The target is a bacterial histidine triad (HIT) protein.

Target sequence: MESFIVHPTLAADCHVLGTWRELRLLLHRDAHVRWFILVPETDATEWHELPAPLRDQLLTASSMLGAMLKHDDGCDKVNIAAIGNMVPQFHFHVIGRWKTDPYWPGVVWGRVEPGCVYGDGEVLELKAKVLASLLGMAGSE

Starting binder sequence: MFFRFNIKNLKKYSPKLVKLFKKLAKQLKKLAKKHPEYSTEDPVVFKRKNSFAFFDFETGTLVLYTKKKIERNEKSIEKLVKYFLKGLQ

Backbone model:
Amino acid sequence: MESFIVHPTLAADCHVLGTWRELRLLLHRDAHVRWFILVPETDATEWHELPAPLRDQLLTASSMLGAMLKHDDGCDKVNIAAIGNMVPQFHFHVIGRWKTDPYWPGVVWGRVEPGCVYGDGEVLELKAKVLASLLGMAGSE
Amino acid sequence: MFFRFNIKNLKKYSPKLVKLFKKLAKQLKKLAKKHPEYSTEDPVVFKRKNSFAFFDFETGTLVLYTKKKIERNEKSIEKLVKYFLKGLQ
Repeated sequence: MESFIVHPTLAADCHVLGTWRELRLLLHRDAHVRWFILVPETDATEWHELPAPLRDQLLTASSMLGAMLKHDDGCDKVNIAAIGNMVPQFHFHVIGRWKTDPYWPGVVWGRVEPGCVYGDGEVLELKAKVLASLLGMAGSE
Repeated sequence: MFFRFNIKNLKKYSPKLVKLFKKLAKQLKKLAKKHPEYSTEDPVVFKRKNSFAFFDFETGTLVLYTKKKIERNEKSIEKLVKYFLKGLQ
């Protein structure tokens, strides 16, 4: 069994938050929005080609992240997408949007707004929050 | 609200609070070991209502989160740590 590797472009663009089951959890460095990227451990490049277990994990994680974005982070909308035109490795976006973010009401793709990044403490807090949402009650019950 | 600590560097806290941090870390380790797939490389998360405690064994990082607005003094932190300890009993 060969090790799964996140595409170098995604690794460069994102903070690594960790792994949940077979999903690599990433946070895009652009802090103008709250931009999570989920990378299932697969050679499939399209969502409709994903093995069913990976697809189920993706749905679970994206749903929990969406709820967190709306209820904890106060986002006005959650955008979800799989694009893949520049980076063919399958990756799924879950993006918290605010009406005040600089991309609103447009999409974030093809746009780069400089000057807003996370600090190390913020990344750690987001990592803990995301893992708490997904791992949930690792012994709570 | 987030509170960040490192178990490997607690010198600035009172001895009472240091003991509570170490007790919480110990109980979180106990919780993690109850899971068959436990690995010392994986952080443990314990959730109690709208609050959670996150502990990374390798780095010593402890993150506490609560939705409540509390002061950042040691008394309030002690109360939050005790809240998690009570839930782990």

All structures and outcomes here were computed, and none has been tested in the laboratory.

## Candidate 1: position 2

Phe2 to Leu, placed in the starting design, was predicted to be very unfavorable to binding. Phe2, on the binder's first strand, had rested against Glu125 and Lys129 of a target helix. With leucine, no reliable pose emerged, suggesting that the smaller side chain covered their aliphatic stems too poorly.

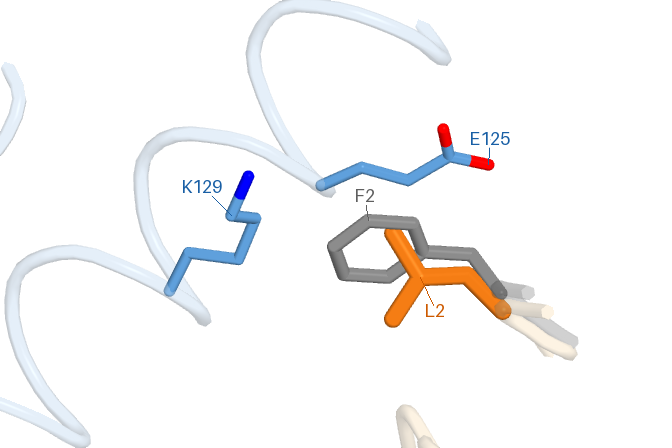
Phe2 to Leu beside target Glu125 and Lys129, with the old side chain gray, the new one orange and target residues blue. Here and below, any dashes link polar atoms that lie close in one sampled model; the text follows the consensus of the predictions, so the two can differ.

## Candidate 2: positions 31 and 35

Following Leu31 to Asp and His35 to Phe, the binder was predicted to bind more weakly. Neither position, in its first helix and the next loop, touched the target consistently before or after. The pose shifted: binder Val63 lost target Leu124, while Tyr38, Phe54 and Asp56 gained contacts. The effect was presumably indirect, and neither substitution could be singled out.

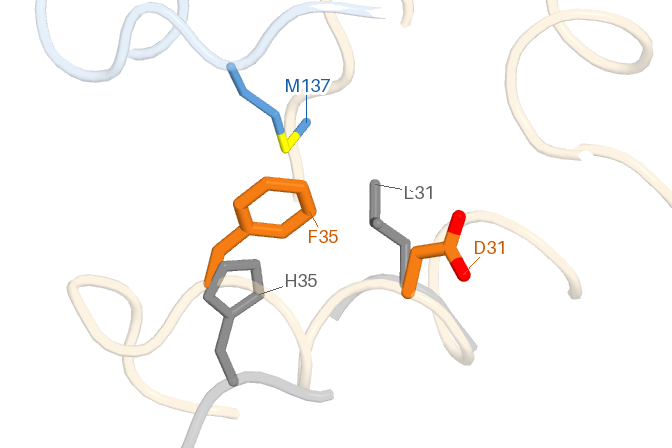
Leu31 to Asp and His35 to Phe near target Met137, with the old binder overlaid on the new pose.

## Candidate 3: position 47

Carrying Lys47 to Tyr, the binder was expected to attach far less firmly. Lys47, on its second strand, had only grazed target Ala132, Gly136 and Met137, yet tyrosine left the pose unresolved. A bulky ring may fit poorly where a flexible lysine could bend aside.

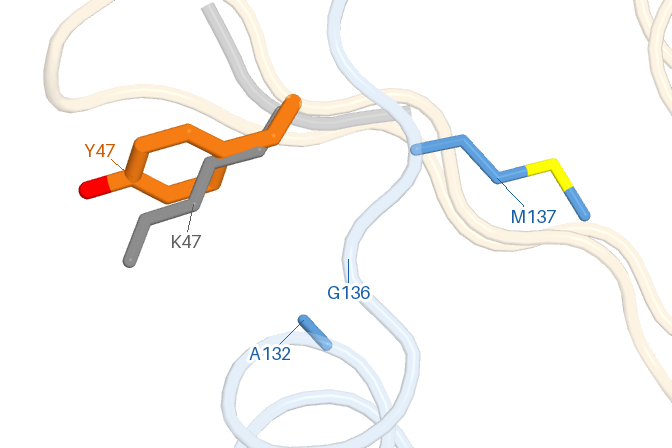
Lys47 to Tyr near target Ala132, Gly136 and Met137.

## Candidate 4: position 54

With Phe54 to Leu, the binder was probably much weaker than the running best, according to the prediction. Phe54, on its third strand, had lain over target Ala128, and leucine gave no dependable pose. An alanine leaves an open patch on a helix, which a broad ring may fill better.

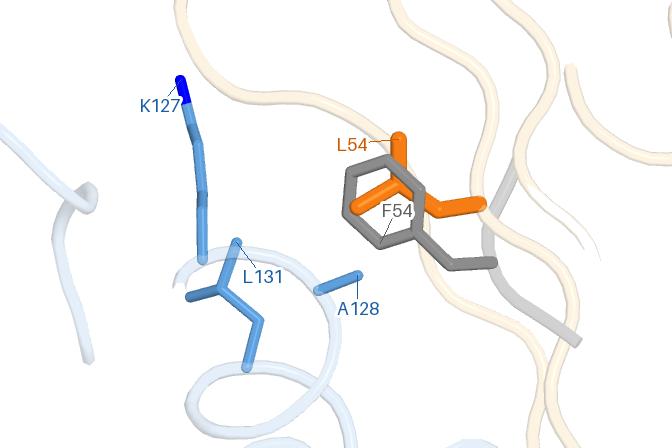
Phe54 to Leu beside target Lys127, Ala128 and Leu131.

## Candidate 5: position 77

Engineered into the running best, Ile77 to Val roughly preserved predicted binding. Neither side chain, in the binder's second helix, made lasting contact with the target, so trimming one carbon there apparently mattered little. The substitution was not kept.

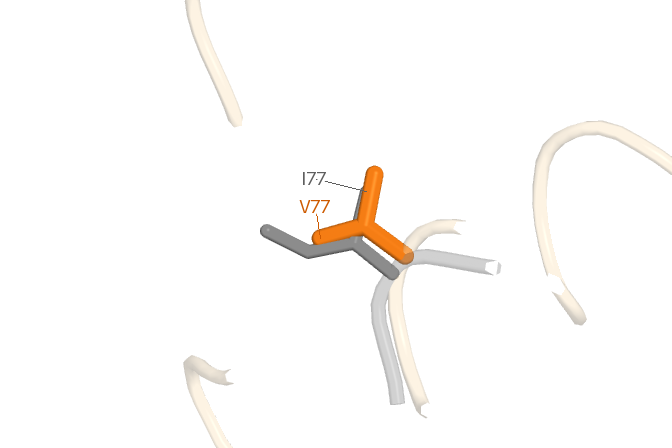
Ile77 to Val, with no target residue near enough to draw.

## Candidate 6: positions 45 and 52

Val45 to Ile with Phe52 to Lys appeared, in the prediction, highly unfavorable to binding. On the binder's sheet, Val45 had met target Leu131 and Ala132, while Phe52 covered target Ala128, Lys129 and Ala132. No convincing pose remained. Putting a positive charge on this largely nonpolar patch, beside a target lysine, was a plausible cause, although the larger isoleucine could have contributed.

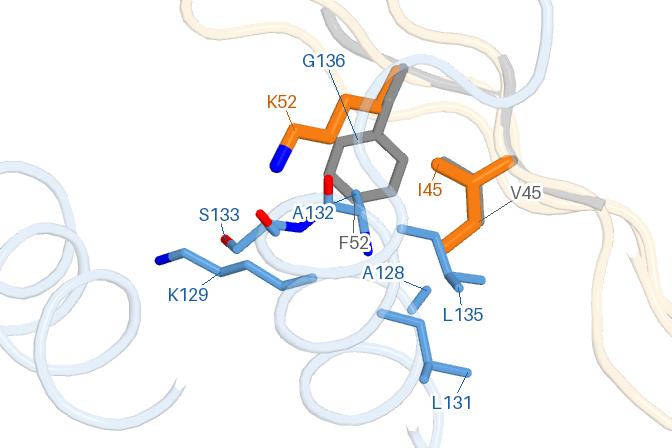
Val45 to Ile and Phe52 to Lys, overlaid on the earlier pose near target Ala128, Lys129, Leu131 and Ala132.

## Candidate 7: positions 7 and 63

Following Ile7 to Met and Val63 to Ile, predicted binding was about as strong as before. Binder position 7, in a loop, stayed off the interface. On the fourth strand, Ile63 retained valine's contacts with target Leu124 and Ala128, though binder Arg4 no longer leaned on target Glu125, nor Thr61 on Leu124. The extra carbon seemed tolerated, but neither substitution was carried forward.

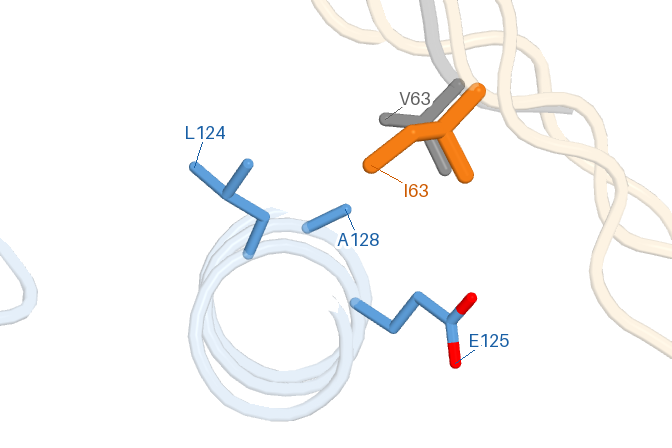
Val63 to Ile beside target Leu124, Glu125 and Ala128.

## Candidate 8: positions 31 and 52

Carrying Leu31 to Glu and Phe52 to Lys, the binder was predicted to hold on much less firmly. Its Leu31 had made no regular target contact, whereas Phe52 had covered target Ala128, Lys129 and Ala132. The pose again became uncertain. Lysine 52, shared with candidate 6, was the likelier culprit, but glutamate might also have disturbed the binder's helix packing.

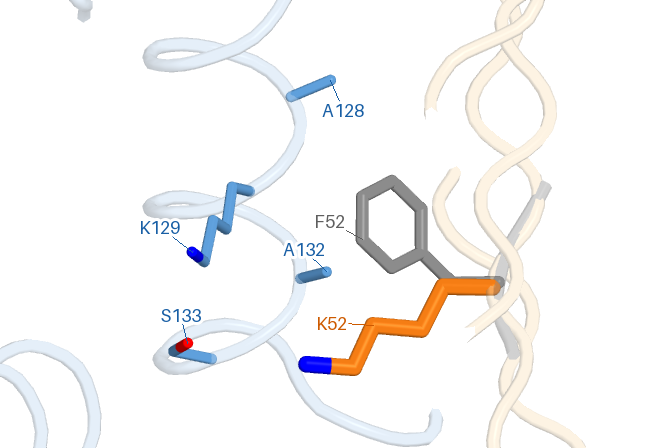
Phe52 to Lys, overlaid on the earlier pose near target Ala128, Lys129, Ala132 and Ser133.

## Candidate 9: positions 2 and 54

With Phe2 to Trp and Phe54 to Ala, the modelled binder was far weaker than the running best. No trustworthy pose replaced the contacts of Phe2 with target Glu125 and Lys129 and of Phe54 with target Ala128. Since even leucine had fared badly at position 54, alanine alone might explain this, leaving tryptophan's effect unknown.

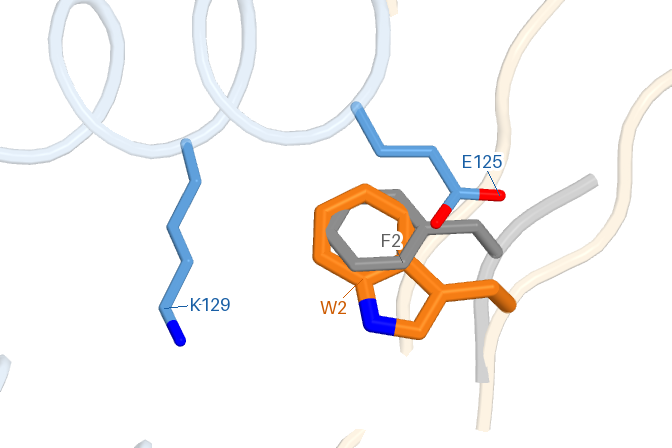
Phe2 to Trp beside target Glu125 and Lys129.

## Candidate 10: positions 48 and 52

Introduced together, Arg48 to Ile and Phe52 to Glu loosened predicted binding. Position 48, on the binder's second strand, had no persistent target contact either way. The binder adopted a different pose, with Glu52 hydrogen bonding to target His7 and touching Pro88, away from the helix patch Phe52 had covered. That patch seemed to suit neither charge, although the accompanying substitutions clouded the inference.

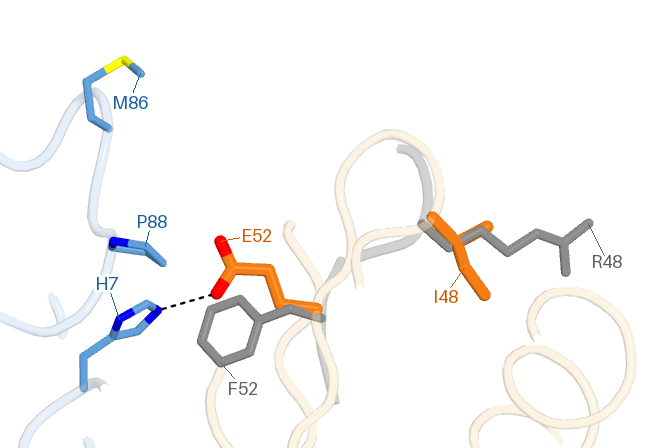
Arg48 to Ile and Phe52 to Glu, with target His7, Met86 and Pro88 and the old binder overlaid on the new pose.

## Candidate 11: positions 31 and 47

Leu31 to Val with Lys47 to Ala was computed to be unfavorable to binding. Binder Val31 and Phe46 newly touched target Met137, and Phe54 reached target Leu124. Where Lys47 had merely brushed the target, Ala47 formed backbone hydrogen bonds with target Met137 and Gly139. These gains did not explain the decline, a reminder that more contacts need not mean a better design.

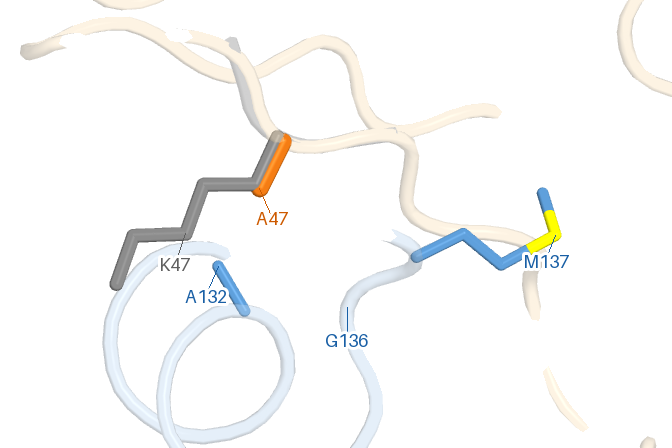
Lys47 to Ala near target Ala132, Gly136 and Met137.

## Candidate 12: position 48

Following Arg48 to Lys, the binder was expected to bind more weakly. The charge was conserved, and neither side chain steadily engaged the target. Binder Val63 lost target Leu124, while Tyr38, Phe54 and Asp56 picked up target Leu135, Lys127 and Leu124, respectively. This rearrangement resembled candidate 2's but offered no clear explanation.

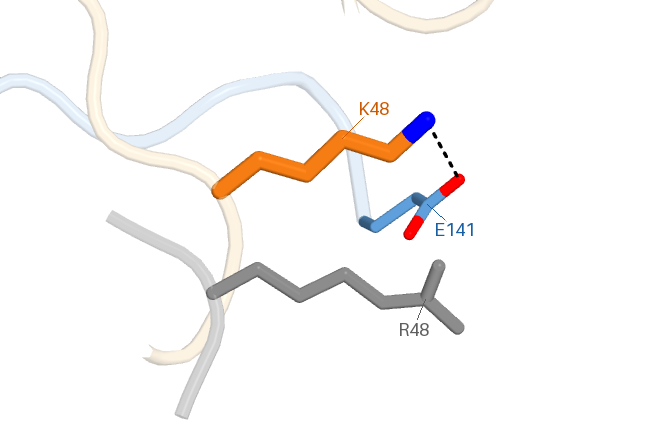
Arg48 to Lys near target Glu141.

## Candidate 13: positions 52 and 67

Carrying Phe52 to Leu and Lys67 to Asp, the binder was predicted to attach far less firmly. Its pose could not be settled. The pair removed the ring over target Ala128, Lys129 and Ala132 and reversed the charge of a binder loop residue that had formed a salt bridge with target Asp72. Either change could have been responsible.

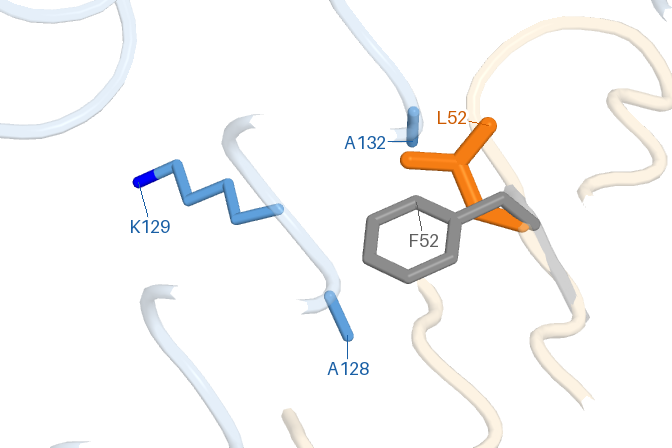
Phe52 to Leu, overlaid on the earlier pose near target Ala128, Lys129 and Ala132.

## Candidate 14: position 43

With Pro43 to Ala, the binder was predicted to be stronger than the running best, until then still the starting design, and replaced it. On the binder's second strand, proline had skimmed target Leu131 and Leu135, and alanine only skimmed Lys127 and Leu131. The pose shifted, however. Binder Asp42 formed a salt bridge with target Lys127, Thr40 met Leu131 and Val45 reached Leu135, while Arg4 lost its packing against Glu125 and Val63 lost Leu124. Proline restricts the backbone and lacks an amide hydrogen, so removing it may have let the strand and preceding loop settle better.

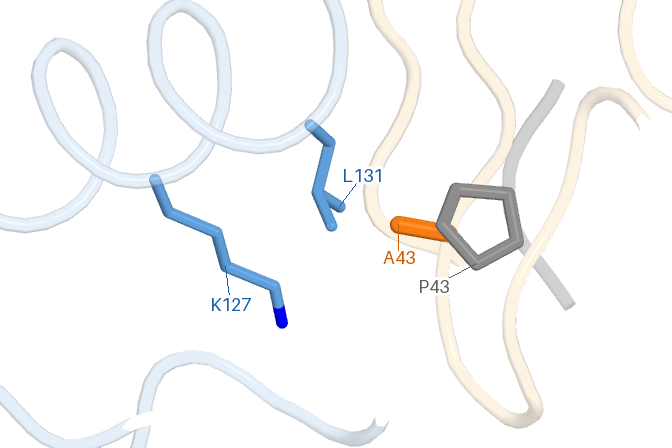
Pro43 to Ala near target Lys127 and Leu131.

## Candidate 15: positions 41 and 52

Built into the new running best, Glu41 to Met and Phe52 to Lys greatly loosened predicted binding. Methionine removed a possible repulsion between the binder's loop and target Glu2, but no credible pose resulted. Any benefit was probably outweighed by losing the ring over target Ala128, Lys129 and Ala132.

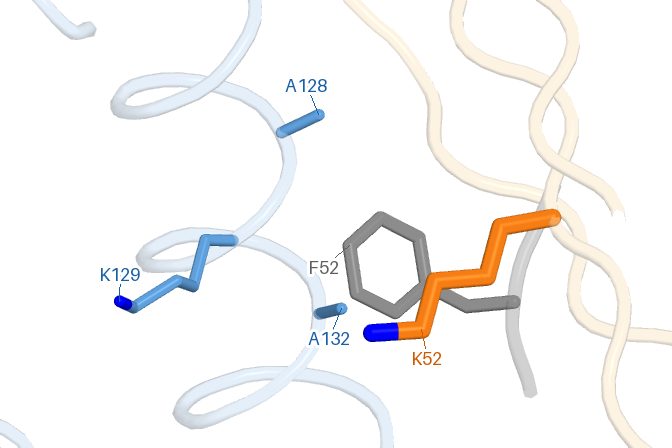
Phe52 to Lys near target Ala128, Lys129 and Ala132.

## Candidate 16: positions 7 and 42

Ile7 to Met with Asp42 to Gln was predicted to be favorable to binding, and both were kept. Binder Met7 again stayed clear of the target. Loop residue 42 traded its salt bridge with target Lys127 for contact with Gly18 and a hydrogen bond to the Thr19 backbone, both on a target strand. Binder Arg4 and Val63 regained their lost contacts, and Phe54 reached target Leu131 as Thr40 and Val45 left it. Glutamine's longer reach and hydrogen-bonding amide offered a plausible explanation, though neither substitution was tested alone.

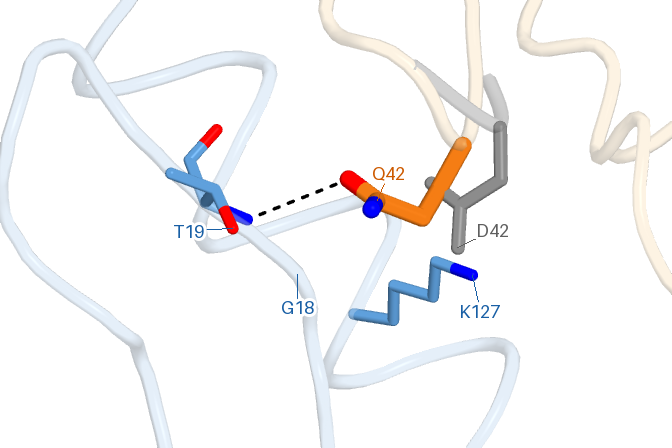
Asp42 to Gln near target Gly18, Thr19 and Lys127.

## What the predictions favor

The best design overall carried Ile7 to Met, Asp42 to Gln and Pro43 to Ala. It was predicted to bind far better than the start, with a confidently modelled interface.

Final binder sequence: MFFRFNMKNLKKYSPKLVKLFKKLAKQLKKLAKKHPEYSTEQAVVFKRKNSFAFFDFETGTLVLYTKKKIERNEKSIEKLVKYFLKGLQ

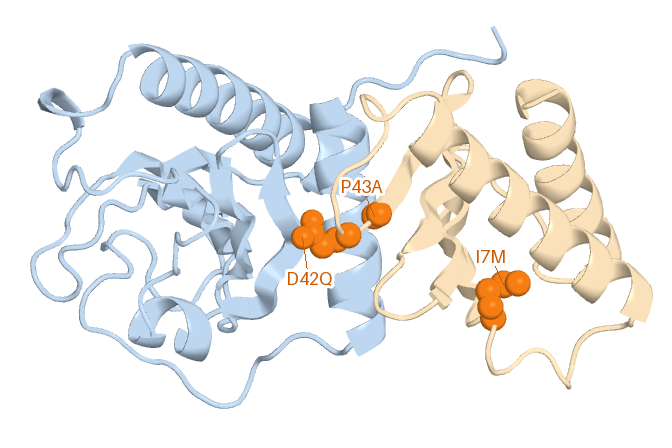
The final complex, with the target pale blue, the binder pale orange and side chains differing from the start as orange spheres.

The predictions favored a largely nonpolar sheet laid against the target helix from Gly121 to Leu135. Binder Phe2 covered target Glu125 and Lys129, Phe52 covered Ala128, Lys129 and Ala132, and Phe54 covered Lys127, Ala128 and Leu131. Smaller branched side chains at binder positions 45, 61 and 63 completed the packing.

Polar residues lined the edges. Binder Arg4 formed a salt bridge with target Glu125, and Asp56 and Glu58 did so with Lys127, though none was varied. The predictions also favored alanine over proline at binder position 43 and, less certainly, glutamine at 42 reaching the target's Thr19 backbone.

They argued against shrinking the binder's Phe2 or Phe54, putting tyrosine at 47 or swapping Arg48 for lysine. Every candidate that replaced Phe52 or Leu31 also fared worse, although each carried a second substitution.